# Reading a nanobody interface on an ABM domain protein

The starting design is a 117-residue nanobody (VHH) modelled against an ABM domain-containing protein from Chloroflexota, where it sits across a helix and the neighbouring loops. All structures and binding outcomes here are computer predictions, not measurements.

Target sequence: MYASIRKYYIIPGTLEELLRRVQEGFVPLISQIPGFRAYYVLEVRNDEVLSISIFDTQAGAEESVRRSADWVAKYLDSFLQGLPEIIVGQVRVQSSRMSFQ

Starting nanobody: QVQLVESGGGLVQAGGSLRLSCAASGITLSSWFVAWYRQDPGKQRALVARITTRGVTYYDDSVKGRFTISRDNAKNTVHLQMNSLKPEDTAVYYCNAASFSENIDYWGQGTQVTVSS

Predicted starting complex, target first:
């Protein structure tokens, strides 16, 4: 299992519209990549946003980086100060709580 | 192969103006996100201004209304017009060209701007 972490520096005041576009436009796209497990977007500071993508395979994680780059270039470039910082890594320890239903 | 060359820096009196240029070879800047950063001694580079591929501009609050970023696609060049210069504008200014789709960027060597009282 692999994680892709991407940190963006954003233009102050653009966070809420950025999050709306990500929820409505990007989440449907990334969730269709084979091996998709989870996606999180964190507000880190006033001008910093961090995304976490979890995939079954390294290939899925790397595909998510490419698709994110293309999507961001098309729909979010006005919201960003510059390129994101990107880390891709293998998950070696994991734990999560599942809902019983 | 890819090269960014800044020019137009120098010494200027407070209240004066400078026009910085960033000329590119090996890439077509009209397809690239272009930014000007500054670096003060002992500090990290800070964003001053940037222009997207669609021409959308952003300025740091400290330079808004005084600095203007623009493209000259015919000359494959981006400019920073710096008006009403202040001593606190003294720094090394760097050009950065970025491609979000390729997740790569290039930097120039920097040009010194010195604003005297």
């Amino acid at each position: 299992m692999y994680a892709s972490i991407r940190k963006y520096y954003i233009i102050p005041g653009t966070l809420e519209e950025l999050l709306r576009r990500v929820q409505e436009g990007f989440v449907p796209l990334i969730s269709q990549i084979p091996g998709f497990r989870a996606y999180y977007v964190l507000e880190v500071r006033n001008d910093e946003v961090l995304s976490i993508s979890i995939f079954d395979t390294q290939a899925g994680a790397e595909e998510s980086v490419r698709r994110s780059a293309d999507w961001v270039a098309k729909y979010l470039d006005s919201f960003l100060q510059g390129l994101p910082e990107i880390i891709v890594g293998q998950v070696r320890v994991q734990s999560s709580r599942m809902s019983f239903q | 192969q890819v090269q960014l060359v800044e020019s137009g820096g120098g010494l200027v009196q407070a209240g004066g103006s400078l026009r910085l240029s960033c000329a590119a070879s090996g890439i077509t800047l009209s397809s690239w996100f272009v930014a000007w950063y500054r670096q003060d001694p002992g500090k990290q580079r800070a964003l001053v201004a940037r222009i997207t591929t669609r021409g959308v501009t952003y300025y740091d609050d400290s330079v808004k209304g005084r600095f203007t970023i623009s493209r000259d696609n015919a000359k494959n060049t981006v400019h920073l017009q710096m008006n009403s210069l202040k001593p606190e504008d003294t720094a090394v200014y760097y050009c950065n060209a970025a491609s979000f789709s390729e997740n790569i960027d290039y930097w120039g060597q920097g040009t010194q701007v010195t604003v005297s009282s």

Residues are numbered sequentially along each chain, not by an antibody scheme. From the binder's CDR2, R50 hydrogen bonds to the backbone of target S78 and L80, R54 forms a salt bridge with D77, and Y58 rests on I11. Binder F33 and L47 meet target Q81, while A98, F100 and D105 in CDR3 gather around target L83.

Mutations are always in the binder. Each variant is made from, and compared with, the best design so far, called the parent sequence.

## 1. R50K

Q: Binder R50 hydrogen bonds to the backbone of target S78 and L80. What happens with lysine?

A: Predicted affinity is about the same, and the parent sequence stays. K50 bonds to the target backbone at D77 and L80, and binder T52 gains contact with S78. Either long, positive side chain seems able to reach backbone carbonyls here.

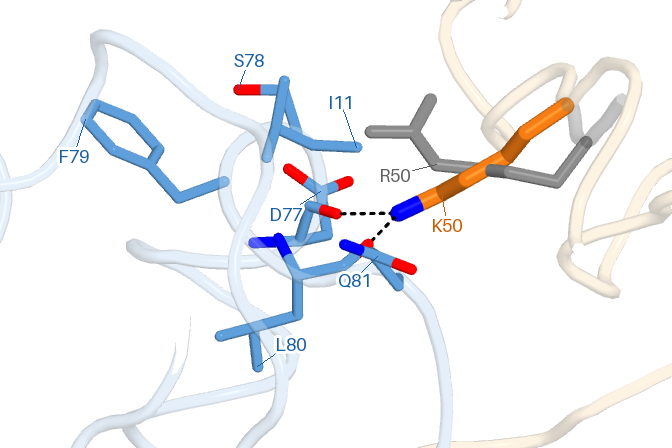
R50K, with the old side chain in gray, the new one in orange, and target residues including D77, S78 and L80 in blue. Here and below, any dashes link polar atoms that lie close in one sampled model; the text follows the consensus of the predictions, so the two can differ.

## 2. F100L

Q: Binder F100 lies against target V72, A73, L80, G82, L83 and P84. How does the smaller leucine compare?

A: It ranks better, so F100L enters the parent sequence. L100 touches target A73, D77, L80 and L83. It covers less of the target, but its branched shape may fit the mostly nonpolar spot between helix and loop more comfortably than a flat ring.

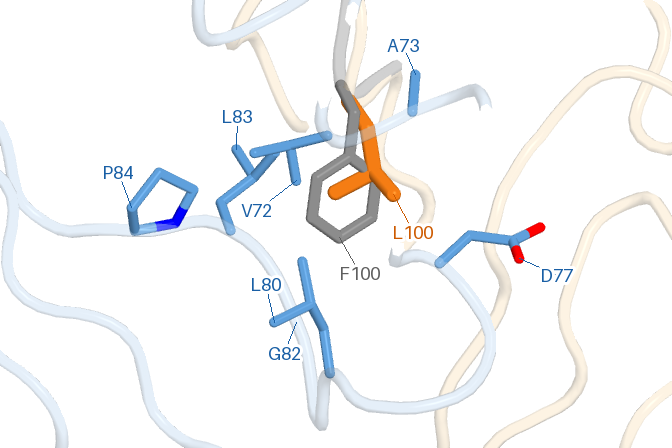
F100L beside target A73, D77, L80 and L83.

## 3. Y58F

Q: Binder Y58 rests on the target loop at I11 and P12. What does removing its hydroxyl do?

A: Predicted affinity is far lower, and tyrosine stays. F58 leaves that loop and only grazes target Q81, while binder L47 loses its contact with Q81. The hydroxyl may help position the ring, but no hydrogen bond from it is evident to explain so large an effect.

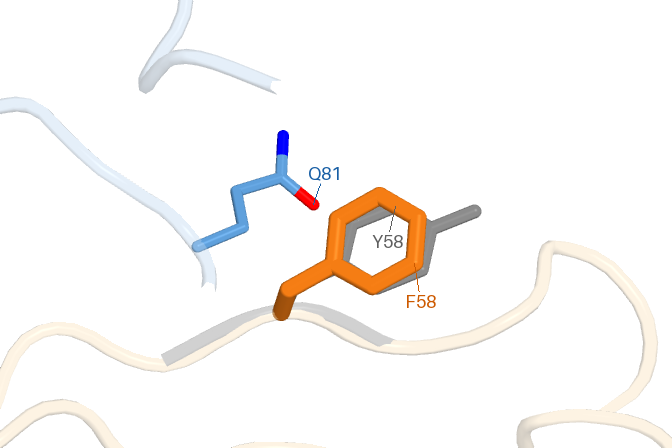
Y58F near target Q81, with the old binder laid onto the new pose.

## 4. R54L

Q: Binder R54 forms a salt bridge with target D77 and hydrogen bonds to the K74 backbone. How does leucine fare?

A: The variant ranks far worse and is dropped. L54 still touches D77, and binder T52 gains a hydrogen bond to it, but both of arginine's polar links are gone. An exposed carboxylate probably favors a positive partner over a hydrocarbon.

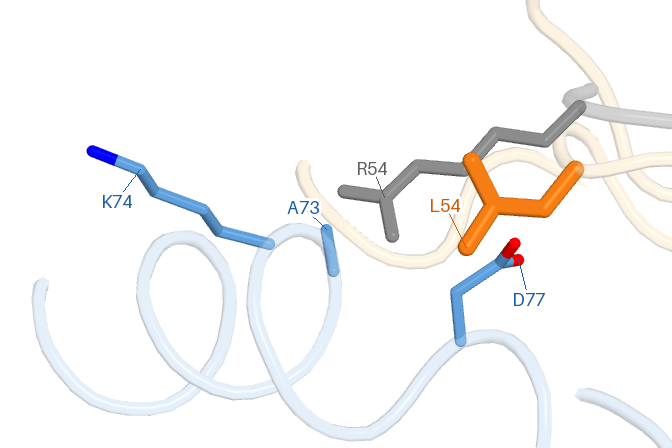
R54L beside target A73, K74 and D77.

## 5. N103L

Q: Binder N103, in CDR3, touches I86 on a target strand. What follows when it becomes leucine?

A: Predicted affinity increases greatly, and N103L is carried forward. L103 keeps the I86 contact and adds target A69 and P84. All are nonpolar, so leucine likely buries a greasy patch that the similarly sized, polar amide serves poorly.

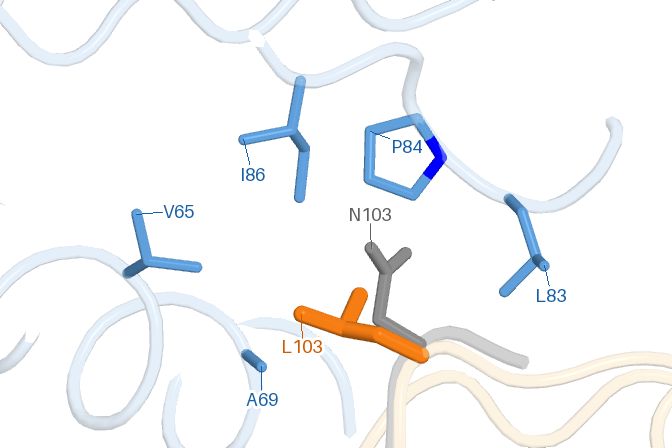
N103L among target V65, A69, P84 and I86.

## 6. R50T

Q: In this parent sequence, binder R50 bonds to the target L80 backbone and lies against Q81. What does threonine do there?

A: Predicted affinity decreases sharply, so arginine remains. T50 has no lasting contact with the target. Binder T53 gains a backbone hydrogen bond to target D77, while F33 loses touch with it. Threonine can donate a hydrogen bond but is probably too short to deliver it.

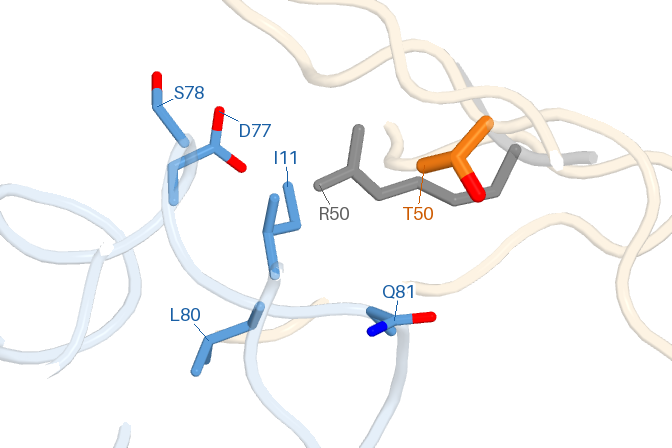
R50T with target S78, L80 and Q81.

## 7. S99F

Q: Binder S99 only brushes target L83. What is the effect of a phenylalanine?

A: This variant ranks far worse and is set aside. F99 finds no consistent partner, the binder settles differently, and its L100 loses contact with target D77 and L80. The bulky, nonpolar ring may disturb how CDR3 presents the neighbouring leucine.

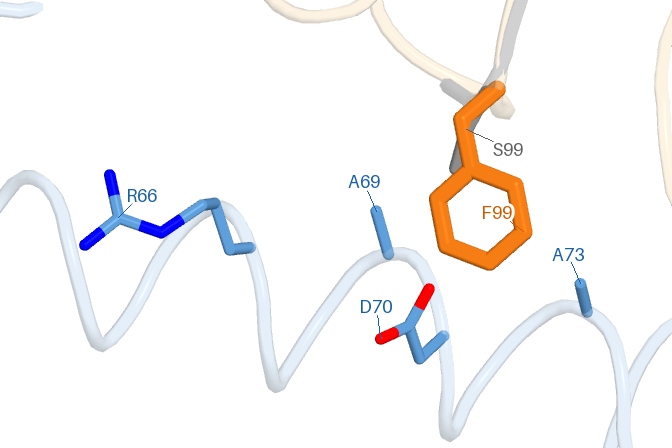
S99F with target R66, A69, D70 and A73, the old binder laid onto the new pose.

## 8. L100Y, S101E and D105I

Q: Binder L100 contacts target A73, D77, L80 and L83, S101 skims A69, D70 and A73, and D105 meets L83. What happens when they become tyrosine, glutamate and isoleucine together?

A: Predicted affinity is far lower, and none is kept. The binder cannot be placed reliably, so its new contacts are unknown. Tyrosine might crowd the site and glutamate might repel target D70, but no single mutation can be blamed.

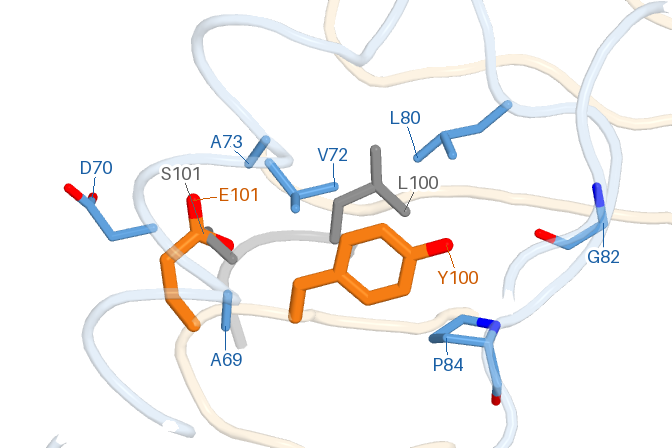
L100Y and S101E near target A69, D70, A73 and L80.

## 9. F33M, S99H and S101A

Q: Binder F33 lies against target D77, L80, Q81 and G82, while S99 brushes L83 and S101 skims A69, D70 and A73. How do methionine, histidine and alanine do together?

A: Predicted affinity is higher, and all three join the parent sequence. Each new residue lightly touches the same neighbours as before, which for position 33 means looser contact. The contacts do not explain the gain, and credit belongs only to the set. Given variant 7, position 99 can evidently hold a ring in at least one setting.

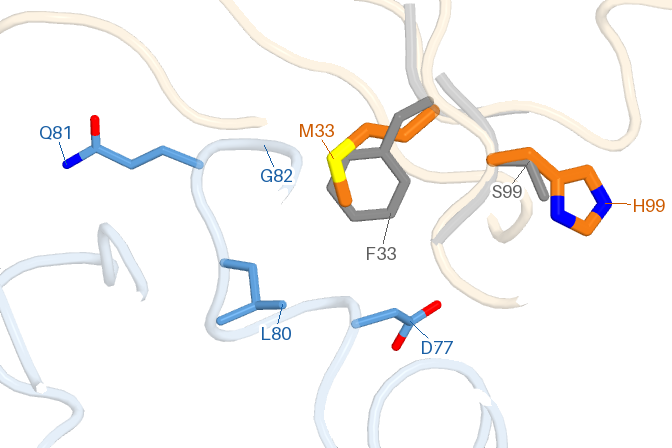
F33M and S99H with target D77, L80, Q81 and G82.

## 10. R50L

Q: Binder R50 bonds to the backbone of target S78 and L80. How does a nonpolar leucine compare?

A: It ranks worse and is not adopted. L50 touches target Q81 but cannot make those hydrogen bonds, the likely cost. Binder L100 also loses target L80, and new bonds from binder T53 to D77 and R54 to the K74 backbone do not appear to compensate.

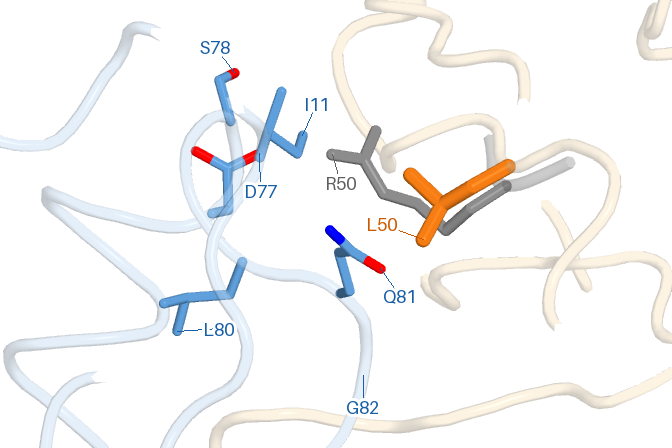
R50L beside target S78, L80 and Q81.

## 11. L100Q

Q: Binder L100 sits among target A73, D77, L80 and L83. What does a polar glutamine change?

A: There is a large decrease in predicted affinity, so leucine stays. Q100 keeps A73 and L83 and bonds to the target G82 backbone, but lets go of D77 and L80. Binder R54 trades its D77 salt bridge for a bond to the K74 backbone. The new hydrogen bond probably cannot repay burying an amide among nonpolar groups.

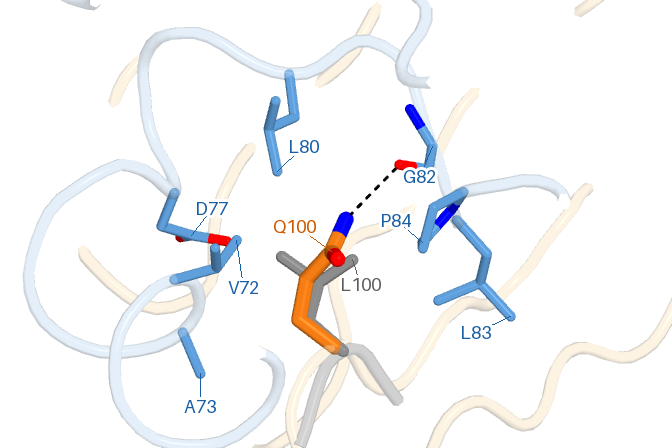
L100Q among target A73, L80, G82 and L83.

## 12. R50S

Q: What happens when serine replaces binder R50, the partner of the target S78 and L80 backbone?

A: The variant ranks far worse, leaving the parent sequence unchanged. S50 holds no persistent contact, and binder R54 loses its salt bridge to target D77. As with threonine, the side chain appears to lack the reach.

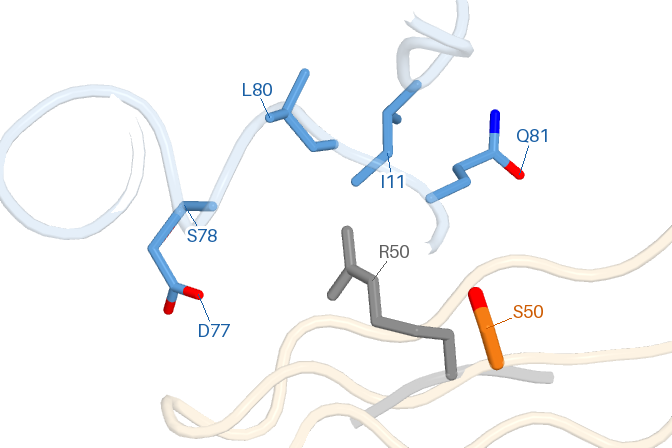
R50S with target D77, S78 and L80.

## 13. D105Q

Q: Binder D105 leans on target L83. What comes of swapping it for neutral glutamine?

A: Predicted affinity hardly moves, and aspartate is retained. Q105 touches L83 too, suggesting that this contact does not depend on charge.

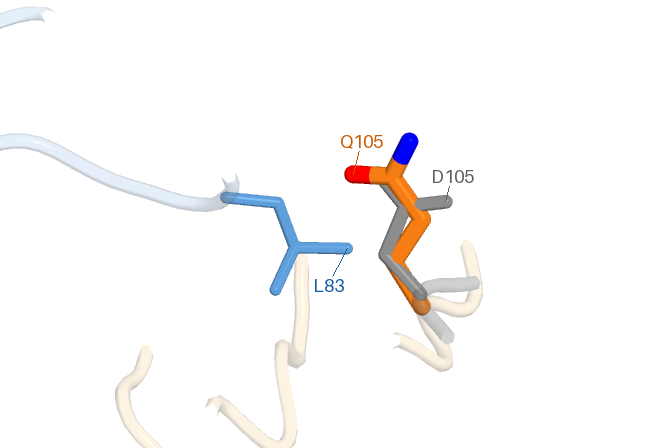
D105Q next to target L83.

## 14. R54K

Q: Binder R54 makes a salt bridge to target D77. How does lysine compare?

A: The two rank about equally, and arginine stays. K54 makes only light contact with target K74 and D77. Set beside R54L, this suggests that positive charge near D77 matters more than one exact salt bridge.

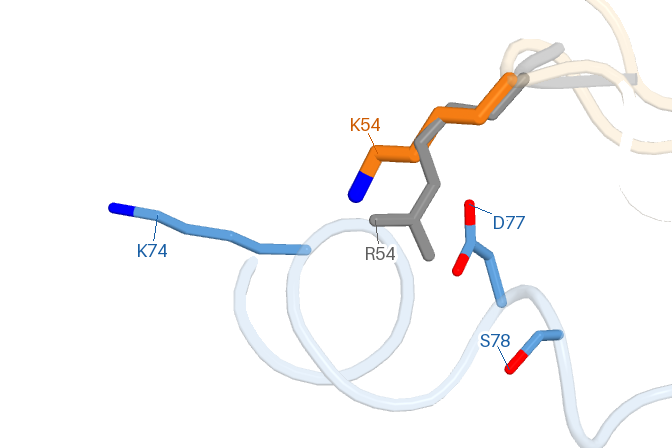
R54K near target K74, D77 and S78.

## 15. T53S

Q: Binder T53 grazes target D77. What does losing its methyl group do?

A: Predicted affinity is essentially unchanged, and the parent sequence stands. S53 grazes D77 in the same way, so the methyl probably contributes little.

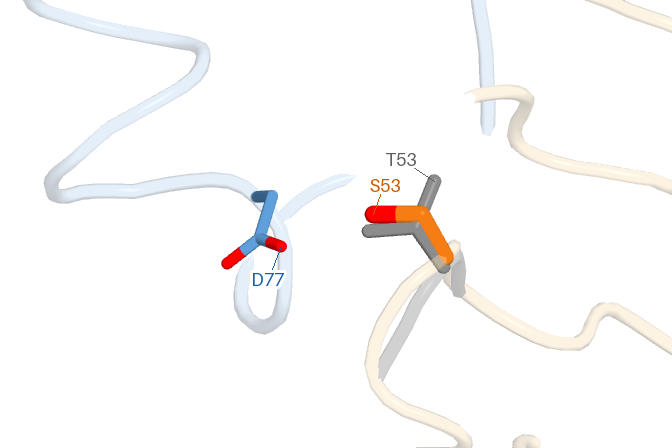
T53S beside target D77.

## 16. I104V

Q: Binder I104 has only a glancing contact with target L83. What happens with the shorter valine?

A: The ranking is about level, so isoleucine remains. V104 keeps the same light touch, and the missing carbon seems to bury little against the target.

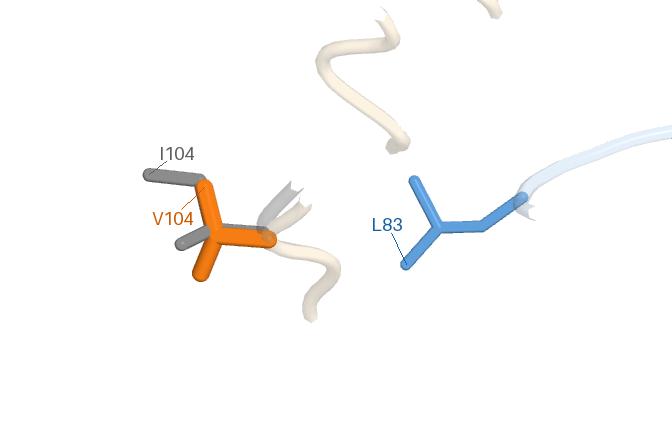
I104V near target L83.

## 17. W32Y

Q: Binder W32, in CDR1, has no regular contact with the target. What is the effect of tyrosine?

A: Predicted affinity is much the same, and the mutation is not kept. Y32 also stays clear, although binder M33 settles against target D77. Exchanging aromatics outside the contact area likely changes little.

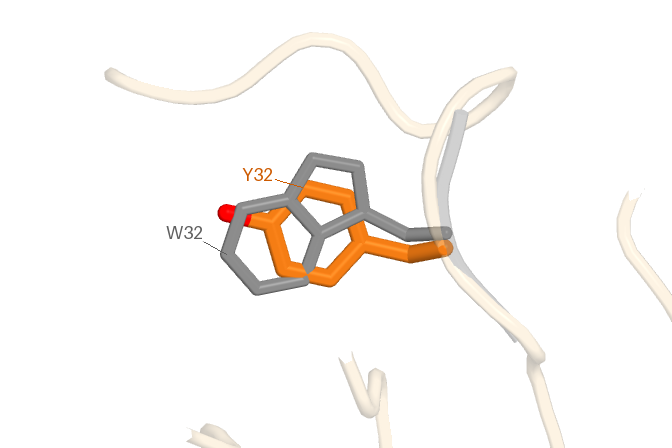
W32Y, with no target residue close enough to be drawn.

## 18. A101Y

Q: Binder A101 skims the target helix at A69, D70 and A73. How does a large tyrosine fare?

A: Predicted affinity is lower, and alanine stays. Y101 presses on target D70, and binder M33 gains firmer contact with G82. More contact need not help: the ring may crowd the helix or shield the D70 carboxylate from water.

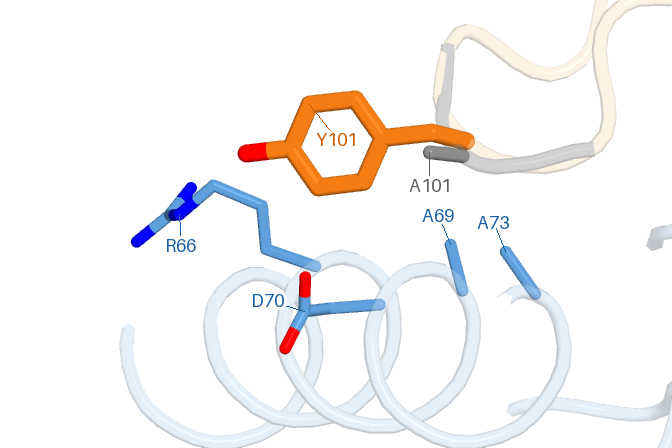
A101Y beside target R66, A69, D70 and A73.

## What this target wants from a binder

The best design is variant 9, carrying F33M, S99H, F100L, S101A and N103L. It ranks far better than the start, and its interface is predicted with confidence.

Final nanobody: QVQLVESGGGLVQAGGSLRLSCAASGITLSSWMVAWYRQDPGKQRALVARITTRGVTYYDDSVKGRFTISRDNAKNTVHLQMNSLKPEDTAVYYCNAAHLAELIDYWGQGTQVTVSS

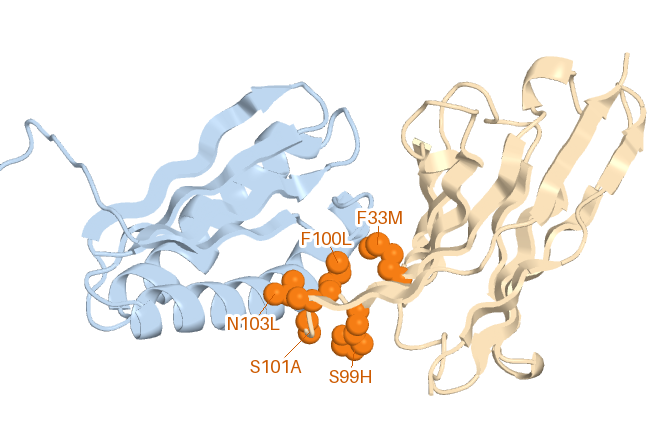
The final complex, with the target pale blue, the binder pale orange, and side chains that differ from the start as orange spheres.

The predictions favor leucines at binder positions 100 and 103. The first fits among target A73, L80 and L83, and the second covers A69, P84 and I86. In CDR2 they favor arginine or lysine at 50, reaching the target backbone around L80, and at 54, near D77, along with tyrosine at 58 against I11 and P12.

Supporting contacts come from binder L47 on target Q81, V56 on S78, and A98 and D105 on L83. Positions 32, 53, 104 and 105 tolerate the modest mutations tried, while M33, H99 and A101 are supported only as a group.

The predictions argue against short or nonpolar residues at 50, leucine at 54, phenylalanine at 58 or 99, a polar amide at 100 or 103, and a bulky tyrosine at 101.